# Substitutions in a minibinder against a fungal Sm domain-containing protein

The target is an Sm domain-containing protein from fungi.

Target sequence: MSEFIGSRISLISKSDIRYVGTLVEINSEASTVSLDNVRSFGTEGRKGGKDEYPPSDVVYEQIVFRGSDVKDLRIEEPVKEKAQPAMPQDPAIIGVSL

Starting binder: SMRIFAQKVGGQSLLVMYDEDEDPEYRSARVIYRDSNGRYQERYAYRKGKSFYLYVNGSYEYNEDEDGLYRIYLNDDDNIVIERVR

Folding the sequences together gives this model.
Amino acid sequence: MSEFIGSRISLISKSDIRYVGTLVEINSEASTVSLDNVRSFGTEGRKGGKDEYPPSDVVYEQIVFRGSDVKDLRIEEPVKEKAQPAMPQDPAIIGVSL
Amino acid sequence: SMRIFAQKVGGQSLLVMYDEDEDPEYRSARVIYRDSNGRYQERYAYRKGKSFYLYVNGSYEYNEDEDGLYRIYLNDDDNIVIERVR
């Protein structure tokens, strides 16, 4: 298991669109990077004002990126123990969605 | 084209962005790792011939007890290999 899993990733694609999401997998054999809870910030001026894409409020559950389509990948914060939401003390609960 | 892979070698996790070029002299390897202070570092590995070399957790001077020297290269099967050499 890579210790990068759970990191906040900022990724710029070959289309110059920046995506931010949480790293859930790096498949080295396939050269893919999978992010969850992904938001697009659009092109942010990287296209010089022509054919720009705006940022989106949509949150995608998961996006898989091919490495060959990535221009830049940065980790914005180190991974720490993830904060957990307070959970009711009820043994019948086997999952919580927030 | 870019190849992205992650591997744990000698107790150190490395995330490698290997930028492939048809001409080997224009290839590059950018590496993300977590240093001994828990901070993410991003470095271009030093190209020497067909290989790339990276010191991890290095200070101004190499310390073999705290630092690692890693070699990144393409083997004969066109697979990227990371090995700790020191």
């Amino acid at each position: 298991m890579s210790e990068f899993i759970g990191s906040r990733i900022s990724l710029i694609s070959k289309s110059d669109i920046r995506y931010v999401g949480t790293l859930v997998e790096i498949n080295s054999e396939a050269s893919t990077v999978s992010l969850d809870n992904v938001r697009s910030f659009g092109t942010e001026g990287r296209k010089g004002g022509k054919d720009e894409y705006p940022p989106s409020d949509v949150v995608y559950e998961q996006i898989v990126f091919r490495g060959s389509d990535v221009k830049d990948l940065r980790i914005e914060e180190p991974v720490k123990e993830k904060a957990q939401p307070a959970m009711p003390q009820d043994p019948a609960i086997i999952g919580v969605s927030l | 084209s870019m190849r992205i892979f992650a591997q744990k070698v000698g107790g150190q996790s490395l995330l490698v962005m290997y930028d492939e070029d048809e001409d080997p002299e224009y290839r590059s390897a950018r590496v993300i790792y977590r240093d001994s202070n828990g901070r993410y570092q991003e470095r271009y590995a030093y190209r020497k011939g067909k290989s790339f070399y990276l010191y991890v957790n290095g200070s101004y001077e190499y310390n073999e007890d705290e630092d690692g020297l890693y070699r990144i290269y393409l083997n004969d099967d066109d697979n990227i290999v990371i090995e700790r050499v020191r």

All structures and outcomes here are computed predictions, and none has been measured experimentally.

## Round 1: methionine 2 to leucine, serine 13 to isoleucine

The binder's Met2 touches target Gly67 and shares a backbone hydrogen bond with Ser68. Its Ser13 touches target Phe4 and hydrogen-bonds to Glu3. Is the variant predicted to bind less or more avidly than the template, the best design so far?

Prediction: Less avidly. No reliable binding pose emerges, and neither substitution can be singled out.

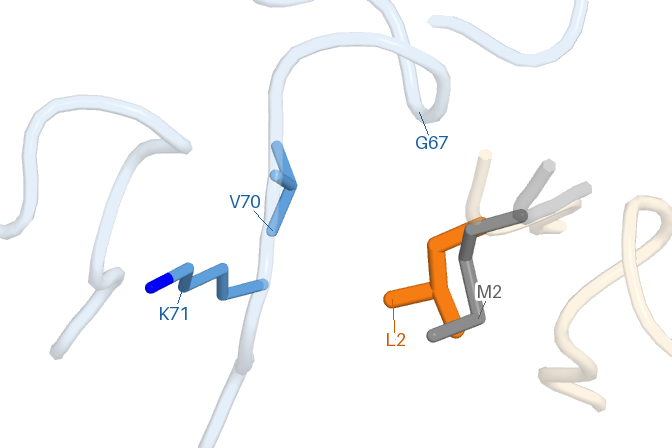
Methionine 2 to leucine near target Gly67, Val70 and Lys71, with the old side chain gray, the new one orange and target residues blue. These views use one predicted model apiece and draw its polar contacts as dashes; only those that persist from model to model count as bonds in the text.

## Round 2: methionine 17 to isoleucine, tyrosine 33 to leucine, tyrosine 40 to isoleucine

The binder's Met17 touches target Leu73, while its Tyr33 has no steady partner. Its Tyr40 lies against target Phe4 and Ile75 and hydrogen-bonds to Ser7. In what direction, if any, would predicted binding move?

Prediction: Downward. The binder's placement becomes uncertain. Losing the ring at position 40 may matter, though all three changes are suspects.

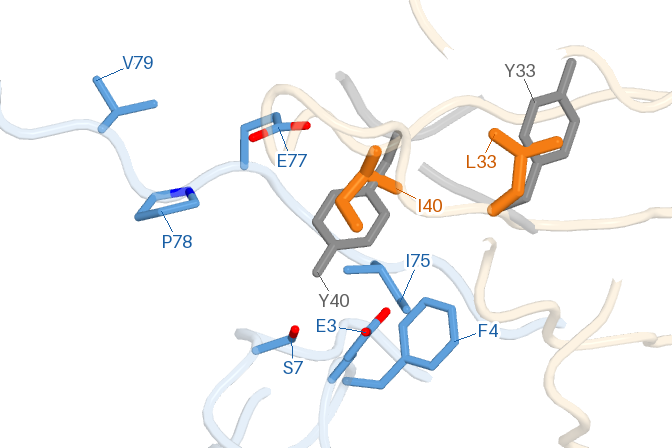
Tyrosine 40 to isoleucine and tyrosine 33 to leucine, with target Phe4, Ser7 and Ile75.

## Round 3: glutamate 42 to arginine

The binder's Glu42 forms a salt bridge with target Arg74 but sits near the similarly charged Asp72. Would you expect this substitution to loosen the binder's hold?

Prediction: No, it tightens it, and this variant becomes the template. Arg42 pairs with target Asp72 and rests against Arg74. The binder's Arg30 gains a hydrogen bond to the target's Lys71 backbone, while its Ser13 loses the bond to Glu3. The new pairing and packing probably outweigh repulsion from Arg74.

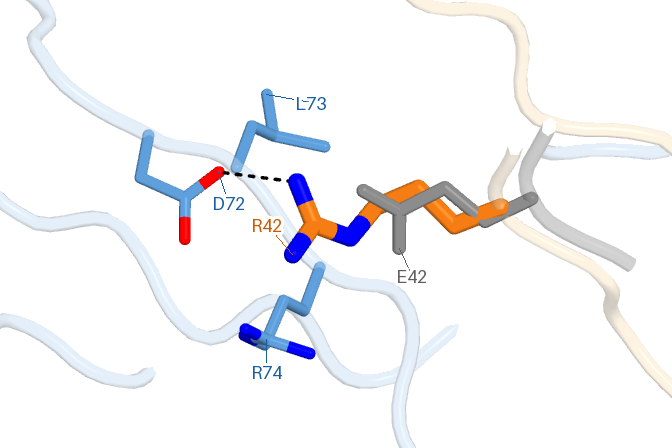
Glutamate 42 to arginine, with target Asp72, Leu73 and Arg74.

## Round 4: methionine 2 to leucine, alanine 6 to asparagine

In the binder's first strand, Met2 meets target Gly67 and Ser68, while Ala6 touches target Ile26 and hydrogen-bonds through its backbone to Ser28. Is this variant predicted to bind less or more avidly?

Prediction: More avidly, so both substitutions enter the template. The backbone bonds survive. Leu2 takes over contact with target Val70 from the binder's Ile4, and Asn6 additionally reaches target Phe4. Either could help. Leu2 also appeared in round 1, which casts suspicion on Ile13 there.

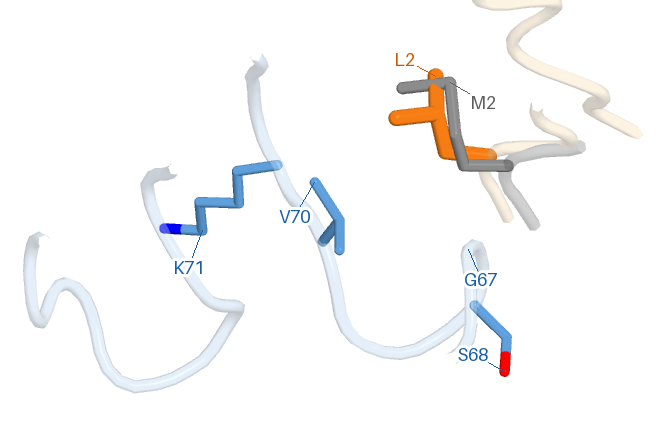
Methionine 2 to leucine, with target Gly67, Ser68, Val70 and Lys71.

## Round 5: methionine 17 to glutamate, arginine 42 to leucine

The binder's Met17 touches target Leu73. Its Arg42 hydrogen-bonds to that residue's backbone and also engages Asp72 and Arg74. Which way, if at all, would predicted binding move?

Prediction: Sharply downward, with no dependable pose. Placing a charge beside a hydrophobic residue and removing a salt bridge are both plausible causes.

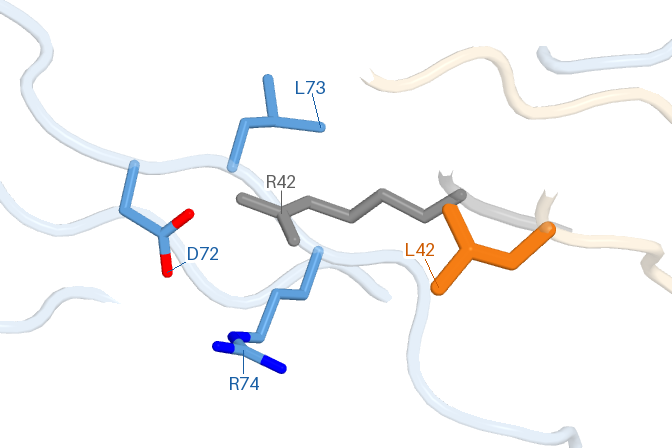
Arginine 42 to leucine, with target Asp72, Leu73 and Arg74.

## Round 6: leucine 2 to arginine

The binder's Leu2 rests against target Val70 and shares a backbone bond with Ser68. Would you expect arginine to loosen the hold?

Prediction: Yes, considerably. Arg2 keeps that bond and adds hydrogen bonds to the target backbone at Val70 and Lys71, leaving the binder's Ile4 to cover Val70. The extra bonds may not repay the cost of drawing a charged group out of water.

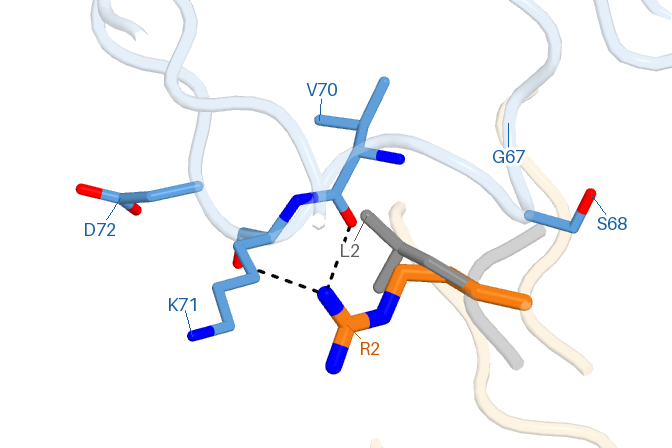
Leucine 2 to arginine, with target Ser68, Val70 and Lys71.

## Round 7: methionine 17 to proline, arginine 39 to asparagine

The binder's Met17 contacts target Leu73 from the second strand, and its Arg39 only grazes target Glu77. Should we expect less or more avid binding?

Prediction: Far less avid, and the pose is unresolved. Proline lacks a backbone amide hydrogen and may disrupt the strand, although its effect is not isolated.

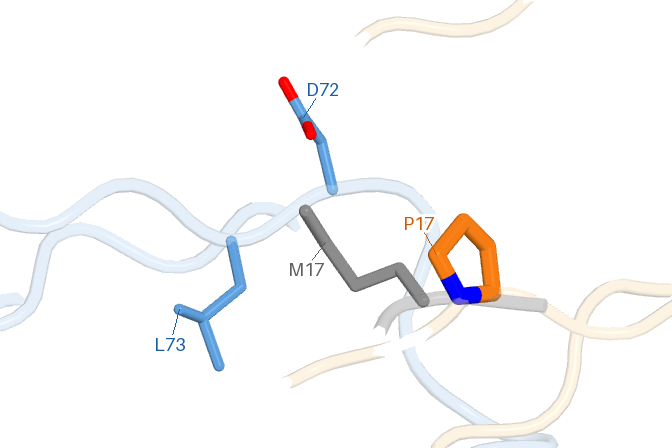
Methionine 17 to proline, overlaid on the template's pose, with target Asp72 and Leu73.

## Round 8: arginine 3 to tyrosine, tyrosine 33 to arginine

The binder's Arg3 brushes target Ser31, and its Tyr33 now brushes target Phe4. In what direction, if any, would predicted binding move?

Prediction: Steeply downward, with no trustworthy placement. Such faint contacts do not explain the result; the binder's own fold may be affected.

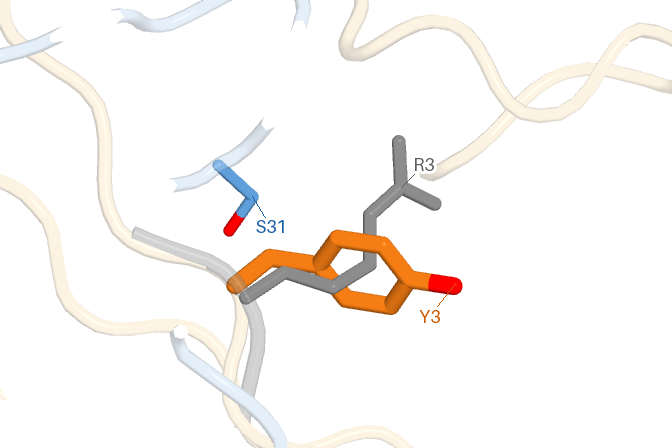
Arginine 3 to tyrosine, with target Ser31.

## Round 9: arginine 42 to aspartate

The binder's Arg42 spans target Asp72, Leu73 and Arg74. Would you expect aspartate to loosen the hold?

Prediction: Yes, it loosens. Asp42 finds no lasting partner. The binder's Arg30 shifts its hydrogen bond from the target backbone at Lys71 to Leu73, and its Ile32 loses contact with Leu73. Both acids tried here trail arginine, suggesting that complementing target Asp72 matters more than complementing Arg74.

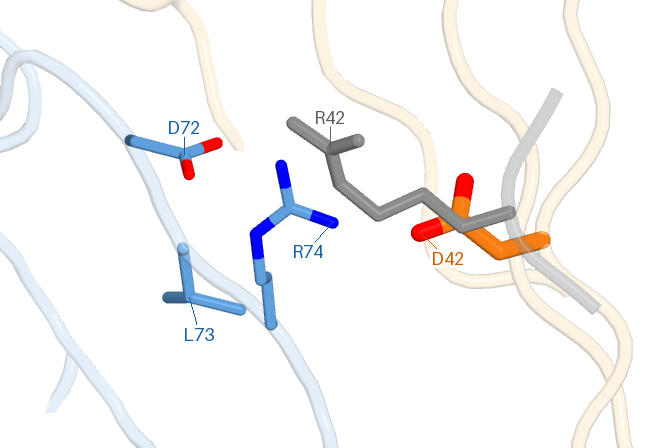
Arginine 42 to aspartate, with target Asp72, Leu73 and Arg74.

## Round 10: methionine 17 to leucine

The binder's Met17 lies against target Leu73. Is the leucine variant predicted to bind less or more avidly?

Prediction: More avidly, and Leu17 joins the template. It touches the same residue, so the contacts alone do not explain the gain. A less flexible hydrophobic side chain may fit at lower cost.

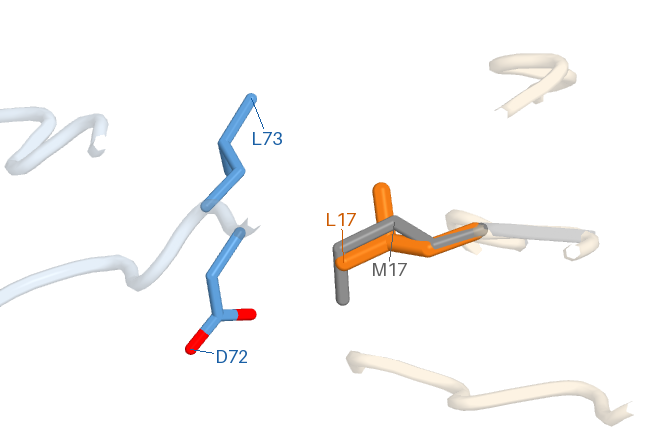
Methionine 17 to leucine, with target Asp72 and Leu73.

## Round 11: serine 13 to aspartate, isoleucine 32 to leucine, tyrosine 40 to phenylalanine

The binder's Ser13 touches target Glu3 and Phe4, and its Ile32 touches target Leu73 and Ile75. Its Tyr40 covers target Phe4 and Ile75, with hydrogen bonds to Ser7 and Glu77. Which way, if at all, would predicted binding move?

Prediction: Upward, and all three are carried forward. Asp13 hydrogen-bonds to target Ser2 and the Glu3 backbone, despite Glu3's negative charge. Leu32 meets target Phe4, Arg74 and Ile75. Phe40 keeps the ring contacts without the hydrogen bonds, and the binder's Arg34 gains a salt bridge with target Glu3. Better enclosure of Phe4 and the new polar bonds may both contribute, but the credit cannot be divided.

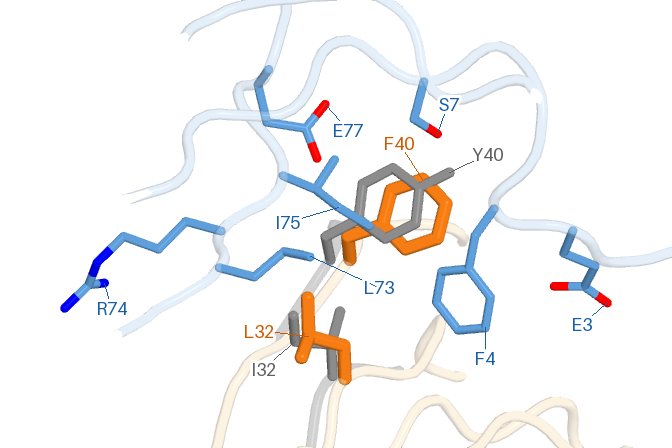
Tyrosine 40 to phenylalanine and isoleucine 32 to leucine, with target Phe4, Leu73, Arg74 and Ile75.

## Round 12: aspartate 13 to tyrosine, leucine 14 to tyrosine, leucine 15 to isoleucine

The binder's Asp13 engages target Ser2, Glu3 and Phe4. Its Leu14 skims target Phe4, while its Leu15 sits against Phe4 and Ile26. Would you expect these substitutions to loosen the hold?

Prediction: Yes, greatly, and no convincing pose remains. Lost hydrogen bonds or crowding around target Phe4 could be responsible.

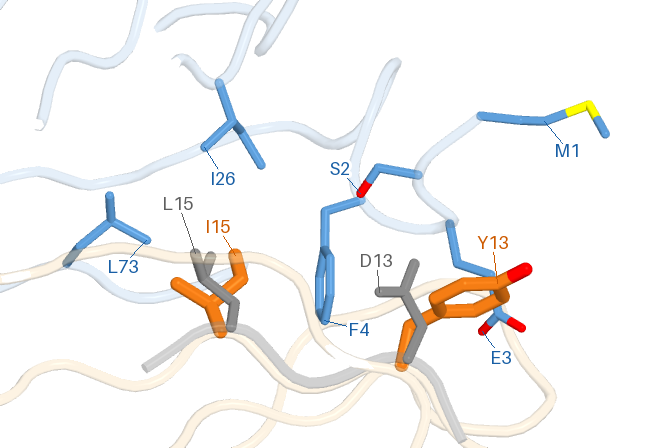
Aspartate 13 to tyrosine and leucine 15 to isoleucine, overlaid on the template's pose, with target Ser2, Glu3, Phe4 and Ile26.

## Round 13: leucine 2 to phenylalanine

The binder's Leu2 meets target Ser68 and Val70. Is the phenylalanine variant predicted to bind less or more avidly?

Prediction: Less avidly. Phe2 spreads across target Gly67, Val70, Lys71 and Asp72 and adds a backbone bond to Gly67. However, the binder's Arg30 loses its bond to target Lys71, and its Leu32 loses target Arg74. The ring seems to gain contacts at its neighbors' expense.

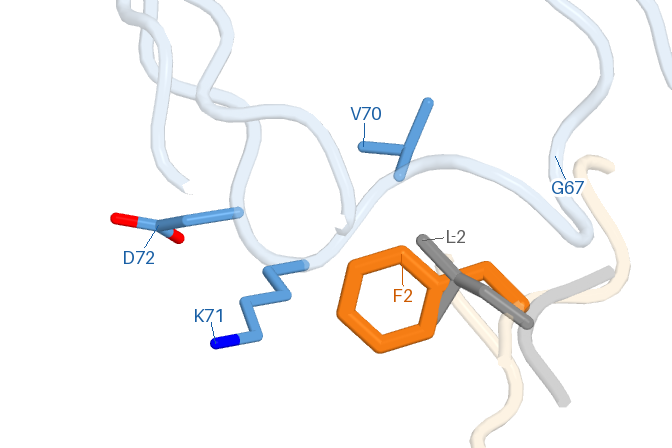
Leucine 2 to phenylalanine, with target Gly67, Val70, Lys71 and Asp72.

## Round 14: leucine 2 to tyrosine

The binder's Leu2 again starts against target Val70, with its backbone bonded to Ser68. In what direction, if any, would tyrosine move predicted binding?

Prediction: Downward. Tyr2 touches target Gly67, Val70 and Lys71 and hydrogen-bonds to the Lys71 backbone, a bond the binder's Arg30 loses. The binder's Asn6 and Leu17 also lose target Phe4 and Leu73, respectively. Again, a ring here appears to unsettle the wider interface.

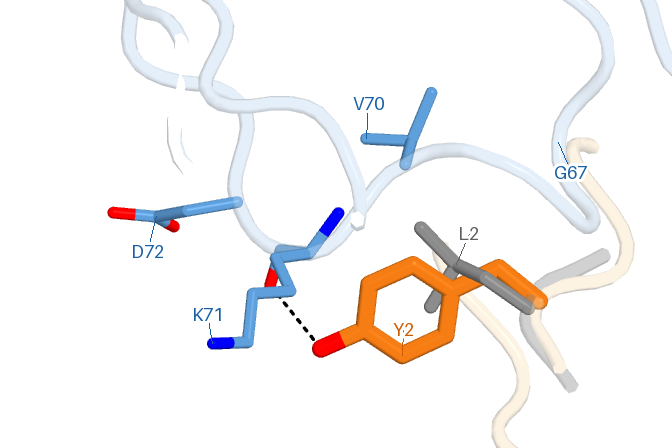
Leucine 2 to tyrosine, with target Gly67, Val70, Lys71 and Asp72.

## Round 15: leucine 15 to tyrosine, phenylalanine 40 to valine

The binder's Leu15 and Phe40 both touch target Phe4, reaching Ile26 and Ile75, respectively. Would you expect these substitutions to loosen the hold?

Prediction: Yes, markedly, and the complex cannot be modelled reliably. Tyrosine may crowd the hydrophobic patch, valine may leave a gap, or both.

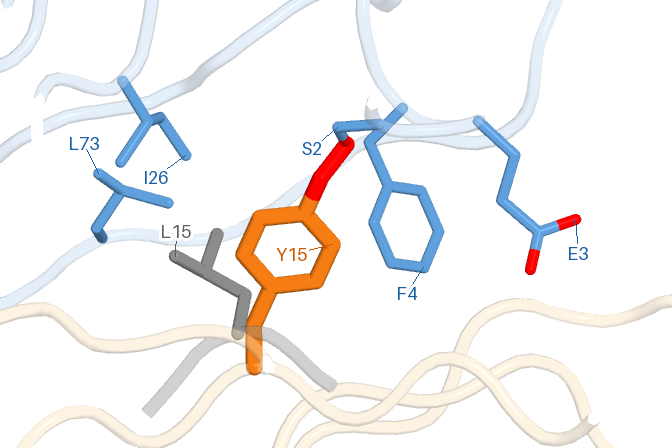
Leucine 15 to tyrosine, with target Phe4, Ile26 and Leu73.

## Round 16: isoleucine 4 to serine, phenylalanine 40 to asparagine

The binder's Ile4 touches target Val33 and Gly67 and hydrogen-bonds through its backbone to Ser31. Its Phe40 covers target Phe4 and Ile75. Should we expect less or more avid binding?

Prediction: Much less avid, without a settled pose. Both substitutions trade hydrophobic side chains for smaller polar ones, probably stripping away useful packing.

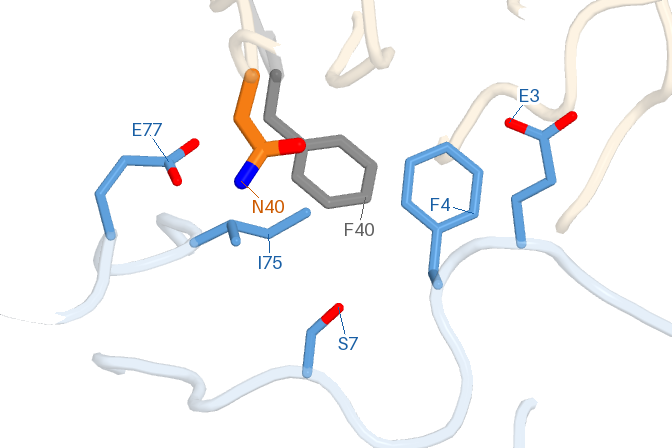
Phenylalanine 40 to asparagine, overlaid on the template's pose, with target Phe4, Ser7 and Ile75.

## The final design

The template from round 11 is the overall best. It carries Leu2, Asn6, Asp13, Leu17, Leu32, Phe40 and Arg42, has a confidently modelled interface, and is predicted to bind far better than the starting design.

Final binder: SLRIFNQKVGGQDLLVLYDEDEDPEYRSARVLYRDSNGRFQRRYAYRKGKSFYLYVNGSYEYNEDEDGLYRIYLNDDDNIVIERVR

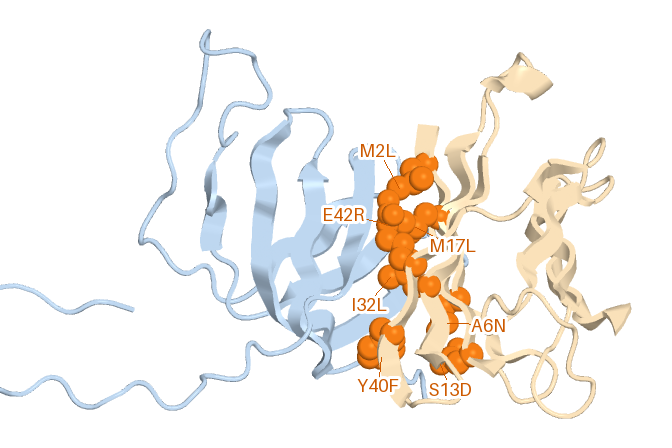
The final complex, with the target pale blue, the binder pale orange and side chains that differ from the start as orange spheres.

## What this target wants from a binder

The predictions favor hydrophobic cover for target Phe4, Ile26, Val33, Leu73 and Ile75, supplied by the binder's Ile4, Leu15, Leu17, Leu32 and Phe40. At the edges, they favor binder arginines at 30 and 42 facing target Asp72, and backbone hydrogen bonds from the first strand to target Ser28, Ser31 and Ser68. The binder's Asn6 and Asp13 offer polar partners to target Ser2, though neither was tested alone.

The clearest predicted preferences come from single substitutions in the binder: arginine over either acid at 42, leucine over methionine at 17, and leucine over arginine, phenylalanine or tyrosine at 2. Combined substitutions argue more tentatively against losing the ring at 40, putting proline or a charge at 17, or placing bulky hydrophobic residues at 13.